Mutating a minibinder against a Bowmanella KfrA protein

The target was the KfrA N-terminal DNA-binding domain-containing protein from Bowmanella, possibly a single domain of it.

Target sequence: MNNADYILSLCQELAAAGKAPSVALVKAKAQKPLPLADILSVLQKWKQAPAQMAAQVKPSKATEVLIPSLEQRVDKLEKQLAELTNLVKQLHQHLQNQ

Starting binder sequence: MSKKKKKITLKEAVKMLEEVSEAWNEVKDTDDAEDIEDYLENATKIFSQLKQVDAGQESELKKSFTRFFNQAKAFLKQKLKALS

A model of the two together, with the target as the first chain:
Amino acid sequence: MNNADYILSLCQELAAAGKAPSVALVKAKAQKPLPLADILSVLQKWKQAPAQMAAQVKPSKATEVLIPSLEQRVDKLEKQLAELTNLVKQLHQHLQNQ
Amino acid sequence: MSKKKKKITLKEAVKMLEEVSEAWNEVKDTDDAEDIEDYLENATKIFSQLKQVDAGQESELKKSFTRFFNQAKAFLKQKLKALS
């Protein structure tokens, strides 16, 4: 069994328990060390597959879009990266101020 | 020297950036040096590929990720030293 299949099984177990799979939860549940790159790859596929099917039944308003446009995704990313950059600077300053 | 660099589409770049941004929330708090190293490796690949994107919005997105990547790399390398 490769790591991707194992991580997928962990995500399925977490979802069955009512938990959203995450890197921390997958690592905590894993019985062996797992590369973060593999965890990230599986989590992205997981969020696409089950979230698409499950989220399609959630109530929506006339303005809600099931899948954001590429332009909307870019704009959101730019804002998220700017916010993350500021947080990283603060975290880095804390490490240096030790 | 790099071999032929294949260009990625803006759509592919956005997907990769969504993944790396989401994973940051986990990796910033982790105590596992291997997770930090894996994140850095993945982010470095994305940074290299993002430089090849020629979409109309690429200047702002590339600039934002470049600033994030430089800061994230510096922080994570220092965190690796603190965890050792």
């Amino acid at each position: 069994m490769n790591n991707a299949d194992y991580i997928l099984s962990l995500c399925q177990e977490l979802a069955a328990a009512g938990k959203a799979p995450s890197v921390a939860l997958v690592k905590a549940k894993a019985q062996k060390p797992l590369p973060l790159a593999d965890i990230l790859s599986v989590l992205q596929k997981w969020k696409q597959a089950p979230a698409q099917m499950a989220a399609q039944v959630k109530p929506s308003k006339a303005t809600e879009v099931l899948i954001p446009s590429l332009e909307q995704r870019v704009d959101k990313l730019e804002k998220q990266l700017a916010e993350l950059t500021n947080l990283v600077k603060q975290l880095h300053q804390h490490l240096q101020n030790q | 020297m790099s071999k032929k660099k294949k260009k990625i589409t803006l759509k592919e770049a956005v997907k990769m950036l969504e993944e790396v941004s989401e994973a940051w929330n986990e990796v910033k708090d982790t105590d596992d040096a291997e997770d930090i190293e894996d994140y850095l490796e993945n982010a470095t690949k994305i940074f290299s590929q993002l430089k090849q994107v020629d979409a109309g919005q690429e200047s702002e997105l590339k600039k934002s990720f470049t600033r994030f990547f430089n800061q994230a790399k510096a922080f994570l390398k220092q965190k690796l030293k603190a965890l050792s």

All structures and binding effects described here were computed predictions, and none was measured experimentally.

The first design changed binder Gln78 to Leu, and the prediction for binding was flat. In the binder's third helix, Gln78 had rested against target Leu95. Leucine kept that contact and reached target Gln96, while binder Gln71 picked up target Thr85. These additions brought no evident benefit, so the starting binder remained the parent sequence.

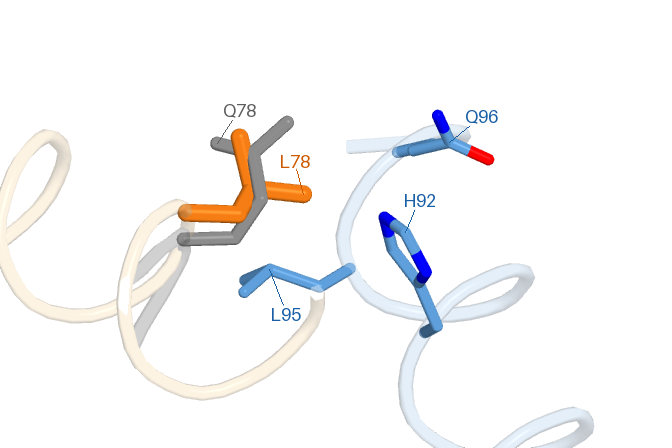
Binder Gln78 to Leu, with the old side chain in gray, the new one in orange, and target His92, Leu95 and Gln96 in blue. These views use one predicted model apiece and draw its polar contacts as dashes; the discussion ignores those that don't recur across predictions.

Binder Gly56 to Pro was tried next, and modelled binding dropped sharply. Gly56 lay in a loop with no stable contact to the target, so lost contacts did not explain why the variant could not be placed reliably. Proline restricts the backbone and may have prevented a turn that glycine allowed.

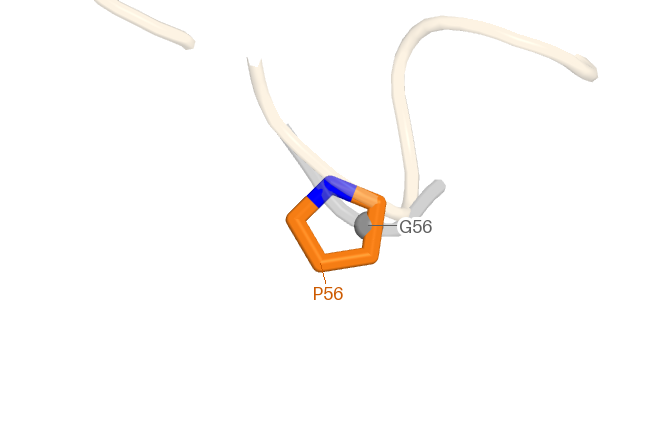
Binder Gly56 to Pro, overlaid on the parent pose, with no target residue near enough to draw.

The predicted affinity of the binder Phe75 to Leu variant, set against the parent sequence, came out behind. From the third helix, Phe75 had lain against target Leu91, His92 and Leu95. The variant had no dependable bound arrangement. Leucine is also hydrophobic, but probably could not cover this patch as the broad aromatic ring had.

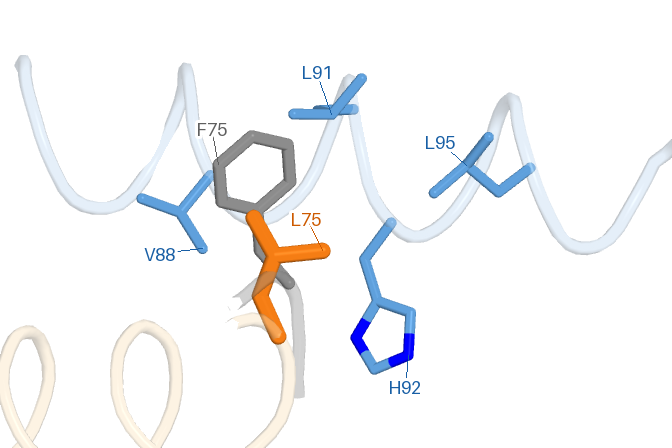
Binder Phe75 to Leu, beside target Val88, Leu91, His92 and Leu95.

What binder Phe75 to Ile produced was much weaker predicted binding, again without a trustworthy pose. Like leucine, isoleucine removed the ring that had met target Leu91, His92 and Leu95. It also branches next to the backbone, which may have made it a more awkward fit in the helix. Phe75 stayed.

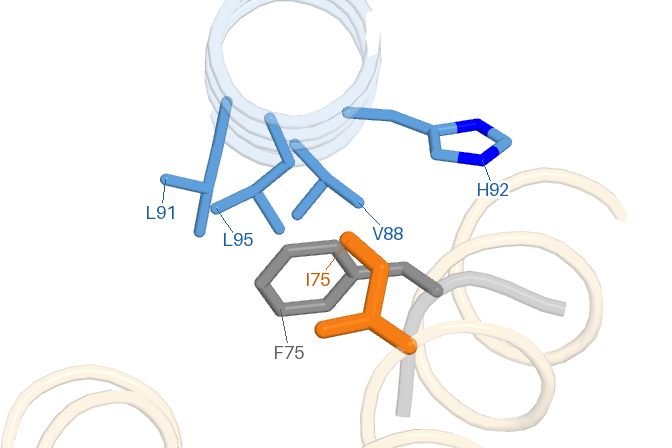
Binder Phe75 to Ile, beside target Val88, Leu91, His92 and Leu95.

For binder Ala23 to Ile, the computed call was that binding went down. Ala23, in the first helix, had touched target Leu40, and the isoleucine variant could not be positioned with confidence. A larger hydrophobic group can suit a leucine neighbor, but there may have been little room here beyond a methyl group.

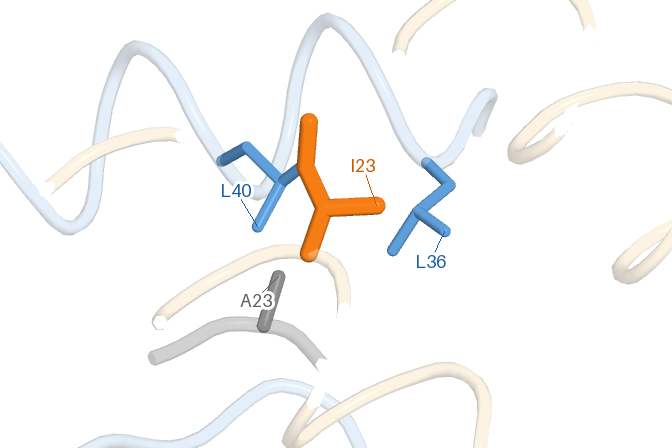
Binder Ala23 to Ile, overlaid on the parent pose near target Leu36 and Leu40.

The next design combined binder Leu10 to Glu, Lys11 to Ser, Ser21 to Ala and Arg67 to Gln; binding fell, per the model. Leu10 had contacted target Leu70 and Val74, and Lys11 had also leaned on target Leu70, whereas Ser21 and Arg67 only grazed the target. No reliable complex emerged. Loss of nonpolar cover over target Leu70 was a plausible cause, though no mutation was isolated.

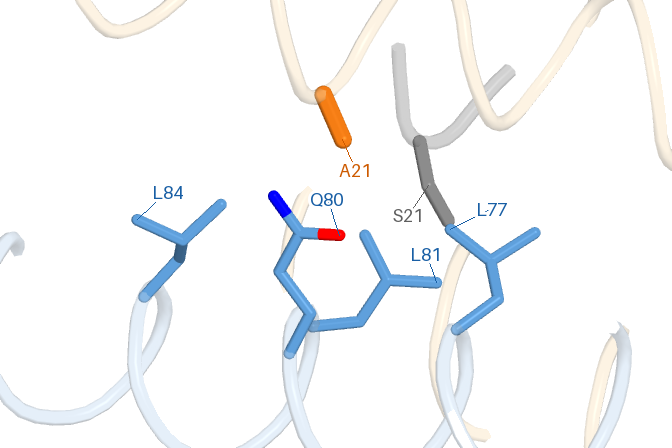
Binder Ser21 to Ala, with target Leu77, Gln80, Leu81 and Leu84.

A variant carrying binder Glu18 to Asp, Ala23 to Tyr, Asp38 to Lys and Ser64 to Thr came out far behind the parent sequence in predicted affinity. Previously, Glu18 had formed a salt bridge with target Arg73, Ala23 had met target Leu40, Asp38 had hydrogen-bonded to the backbone of target Leu36, and Ser64 had touched target Leu81. The new pose was uncertain. A shortened acid, added bulk or a reversed charge could each have contributed.

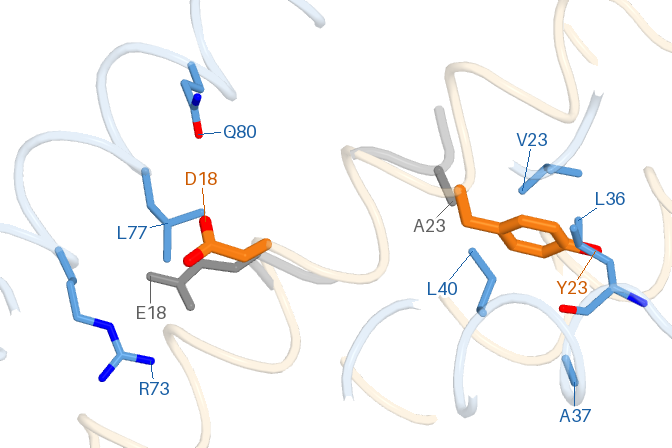
Binder Glu18 to Asp and Ala23 to Tyr, overlaid on the parent pose, with target residues including Leu36, Leu40, Arg73 and Leu77.

Changing binder Ala23 to Leu produced much weaker modelled binding. Alanine's contact with target Leu40 gave way to an unresolved interface. Leucine is generally comfortable in helices, so this result, together with the isoleucine design, suggested that size was the difficulty at this position.

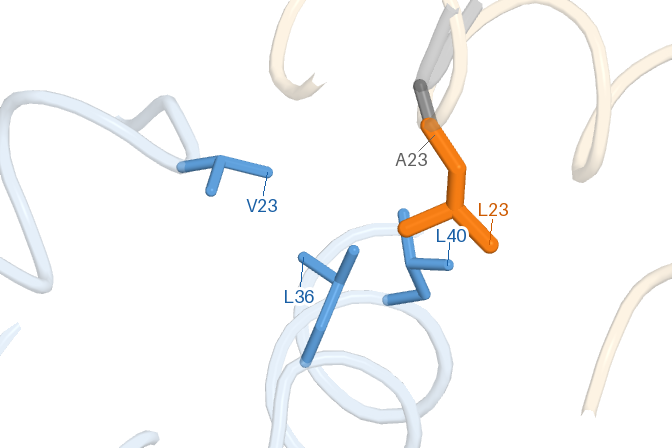
Binder Ala23 to Leu, overlaid on the parent pose near target Val23, Leu36 and Leu40.

The call for binder Val14 to Met, Lys15 to Thr, Asn25 to Val and Gln78 to Phe was that predicted binding went steeply down. Val14 had nestled among target Leu70, Arg73 and Leu77, and Gln78 had met target Leu95; the other two positions made only glancing contact. Methionine may have crowded the valine's site, but without a credible pose or separate designs the cause stayed open. The parent sequence was still the starting binder.

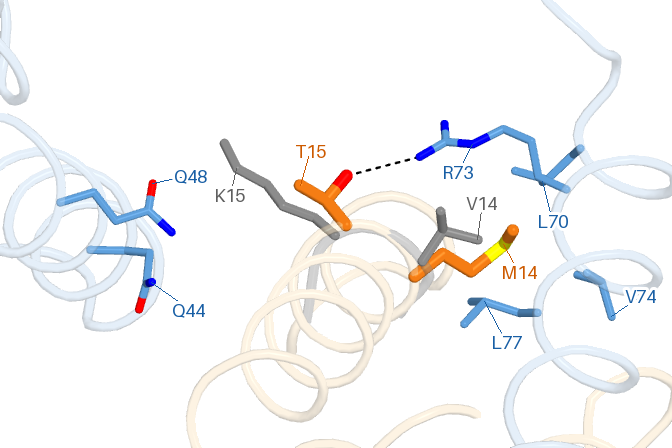
Binder Val14 to Met and Lys15 to Thr, with target Gln44, Gln48, Leu70, Arg73, Val74 and Leu77.

Binder Glu19 to Val, Asn42 to Ile, Gln71 to Ala and Gln78 to Leu were tried together, and modelled binding rose. In the first helix, Glu19 had lain against target Gln44, whereas valine met target Leu43. In the second, Asn42 had only brushed target Leu40, whereas isoleucine settled against target Ala37 and Leu40. Ala71 kept the contact with target Val88 but not Lys89, and Leu78 added target Gln96 to the existing Leu95 contact.

Better matching of nonpolar side chains to the surface around target Leu40 and Leu43 was a reasonable explanation. No single mutation could be credited, although Gln78 to Leu had been neutral alone. This design became the parent sequence, carrying all four mutations forward.

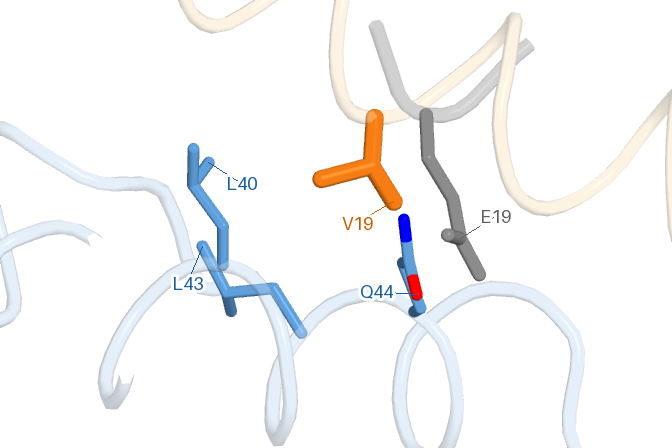
Binder Glu19 to Val, with target Leu40, Leu43 and Gln44.

Set against the new parent sequence, the computed affinity of the binder Leu10 to Arg variant came out even. Leu10, early in the first helix, had touched target Leu70 and Val74. Arginine kept the first contact, lost the second and formed a salt bridge with target Glu71, while binder Leu78 lost target Gln96. The charge pair may have roughly offset the lost packing. The mutation was not kept.

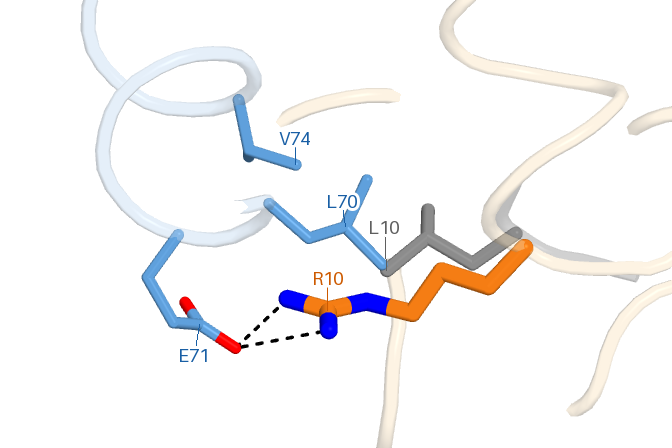
Binder Leu10 to Arg, with target Leu70, Glu71 and Val74.

What binder Lys15 to Glu produced was tighter predicted binding. This first-helix lysine had rested on target Gln48, and glutamate contacted target Lys47 as well. Nearby, binder Glu18 gained packing and a salt bridge with that same lysine. Swapping a positive charge for a negative one probably made this stretch a better partner for target Lys47 and Arg73. The mutation joined the parent sequence.

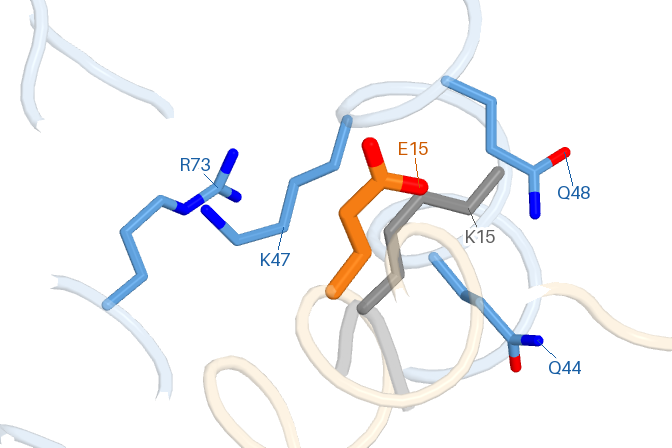
Binder Lys15 to Glu, with target Gln44, Lys47, Gln48 and Arg73.

For binder Leu17 to Lys, the prediction was that binding went far down. Leu17 had sat against target Leu77 from the middle of the first helix, and no convincing bound pose was found with lysine. Burying a charge at this leucine pairing was likely costly, since it would have meant giving up contact with water.

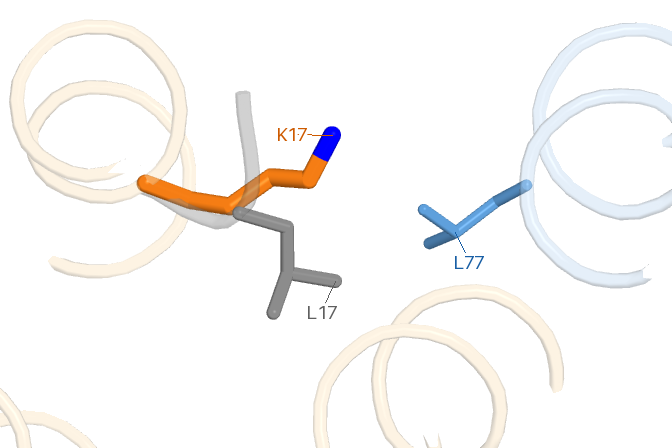
Binder Leu17 to Lys, next to target Leu77.

Binder Leu61 to Val was tried, and binding dropped in the model. From the third helix, Leu61 had reached target Val74, Leu77 and Glu78. Valine retained the latter two, including a backbone hydrogen bond to target Glu78, but seemed too short to reach Val74. Elsewhere, target Lys47 lost its contacts with binder Glu18 and formed a salt bridge with binder Glu22 instead. Leu61 was retained.

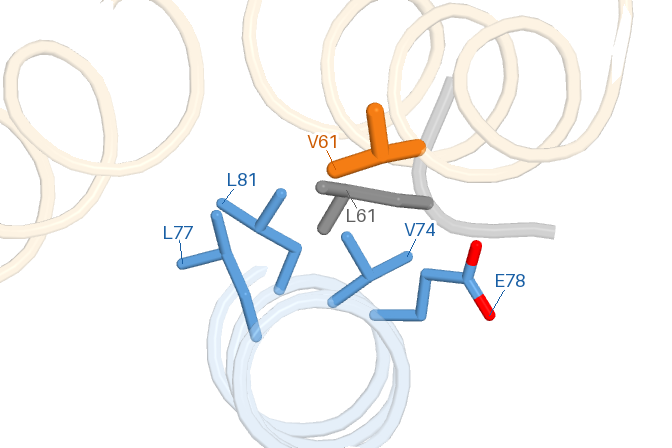
Binder Leu61 to Val, with target Val74, Leu77, Glu78 and Leu81.

The design with binder Val19 to Thr, Ala23 to Val, Asp38 to Asn and Lys79 to Arg came out behind the parent sequence in expected affinity. In the current parent, Val19 had contacted target Leu40, Leu43 and Lys47; threonine kept only Leu40 and added a hydrogen bond to target Gln44. Asp38 had lain against target Leu36 and Ala37, hydrogen-bonding to the latter's backbone, whereas asparagine merely skimmed target Lys27.

Binder Val23 made fuller contact than alanine with target Val23 and Leu40, as did binder Arg79 compared with lysine at target Leu95. However, binder Glu15, Met16 and Glu18 lost their packing against target Gln48, Gln44 and Lys47, respectively. The losses apparently outweighed the gains, though the four effects could not be separated, and none of the mutations was kept.

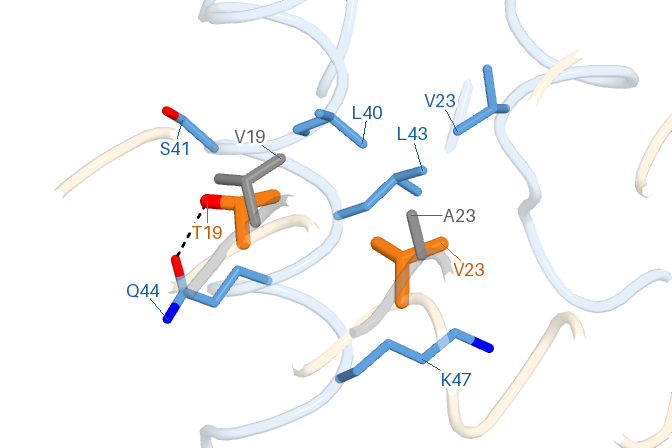
Binder Val19 to Thr and Ala23 to Val, with target Val23, Leu40, Ser41, Leu43, Gln44 and Lys47.

Changing binder Ile42 to Phe produced much tighter predicted binding. Isoleucine had contacted target Ala37 and Leu40 from the second helix, while phenylalanine contacted only Leu40, so the contacts alone did not explain the gain. The ring may have covered that leucine more fully or steadied the binder's own helices. The mutation was kept.

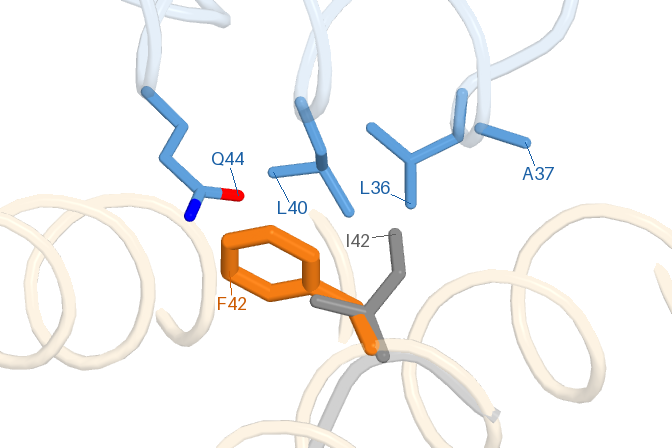
Binder Ile42 to Phe, with target Leu36, Ala37, Leu40 and Gln44.

That design was the best overall, with a confidently modelled interface and predicted binding far better than at the start. It carried binder Lys15 to Glu, Glu19 to Val, Asn42 to Phe, Gln71 to Ala and Gln78 to Leu.

Final binder sequence: MSKKKKKITLKEAVEMLEVVSEAWNEVKDTDDAEDIEDYLEFATKIFSQLKQVDAGQESELKKSFTRFFNAAKAFLKLKLKALS

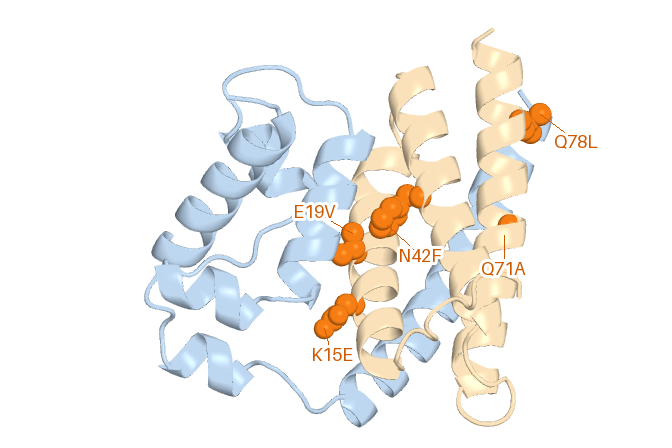
The whole final complex, with the target in pale blue, the binder in pale orange, and side chains that differ from the start as orange spheres.

The predictions favored a binder that covered the hydrophobic stripe running from target Leu70 to Leu95. Binder Leu10, Val14, Leu17 and Leu61 covered one end, Phe65, Phe68 and Trp24 the middle, and Phe75 the other end. Single mutations supported a nonpolar side chain at binder position 17, leucine's reach at 61 and an aromatic ring at 75. Position 10 tolerated arginine, and position 78 accepted glutamine or leucine. Binder Trp24, Phe65 and Phe68 were never varied, so their roles rested on modelled contacts alone.

On the second surface, from target Leu36 to Gln48, the predictions favored phenylalanine at binder position 42 against target Leu40, and glutamate at 15 near target Lys47. With less direct support, they also favored valine at binder position 19, aspartate at 38 for the backbone hydrogen bond, and glutamate at 18 to pair with target Lys47 and Arg73. In the binder, they disfavored bulky replacements for Ala23, proline at Gly56, lysine at Leu17, a shorter side chain at Leu61 and aliphatic substitutes for Phe75.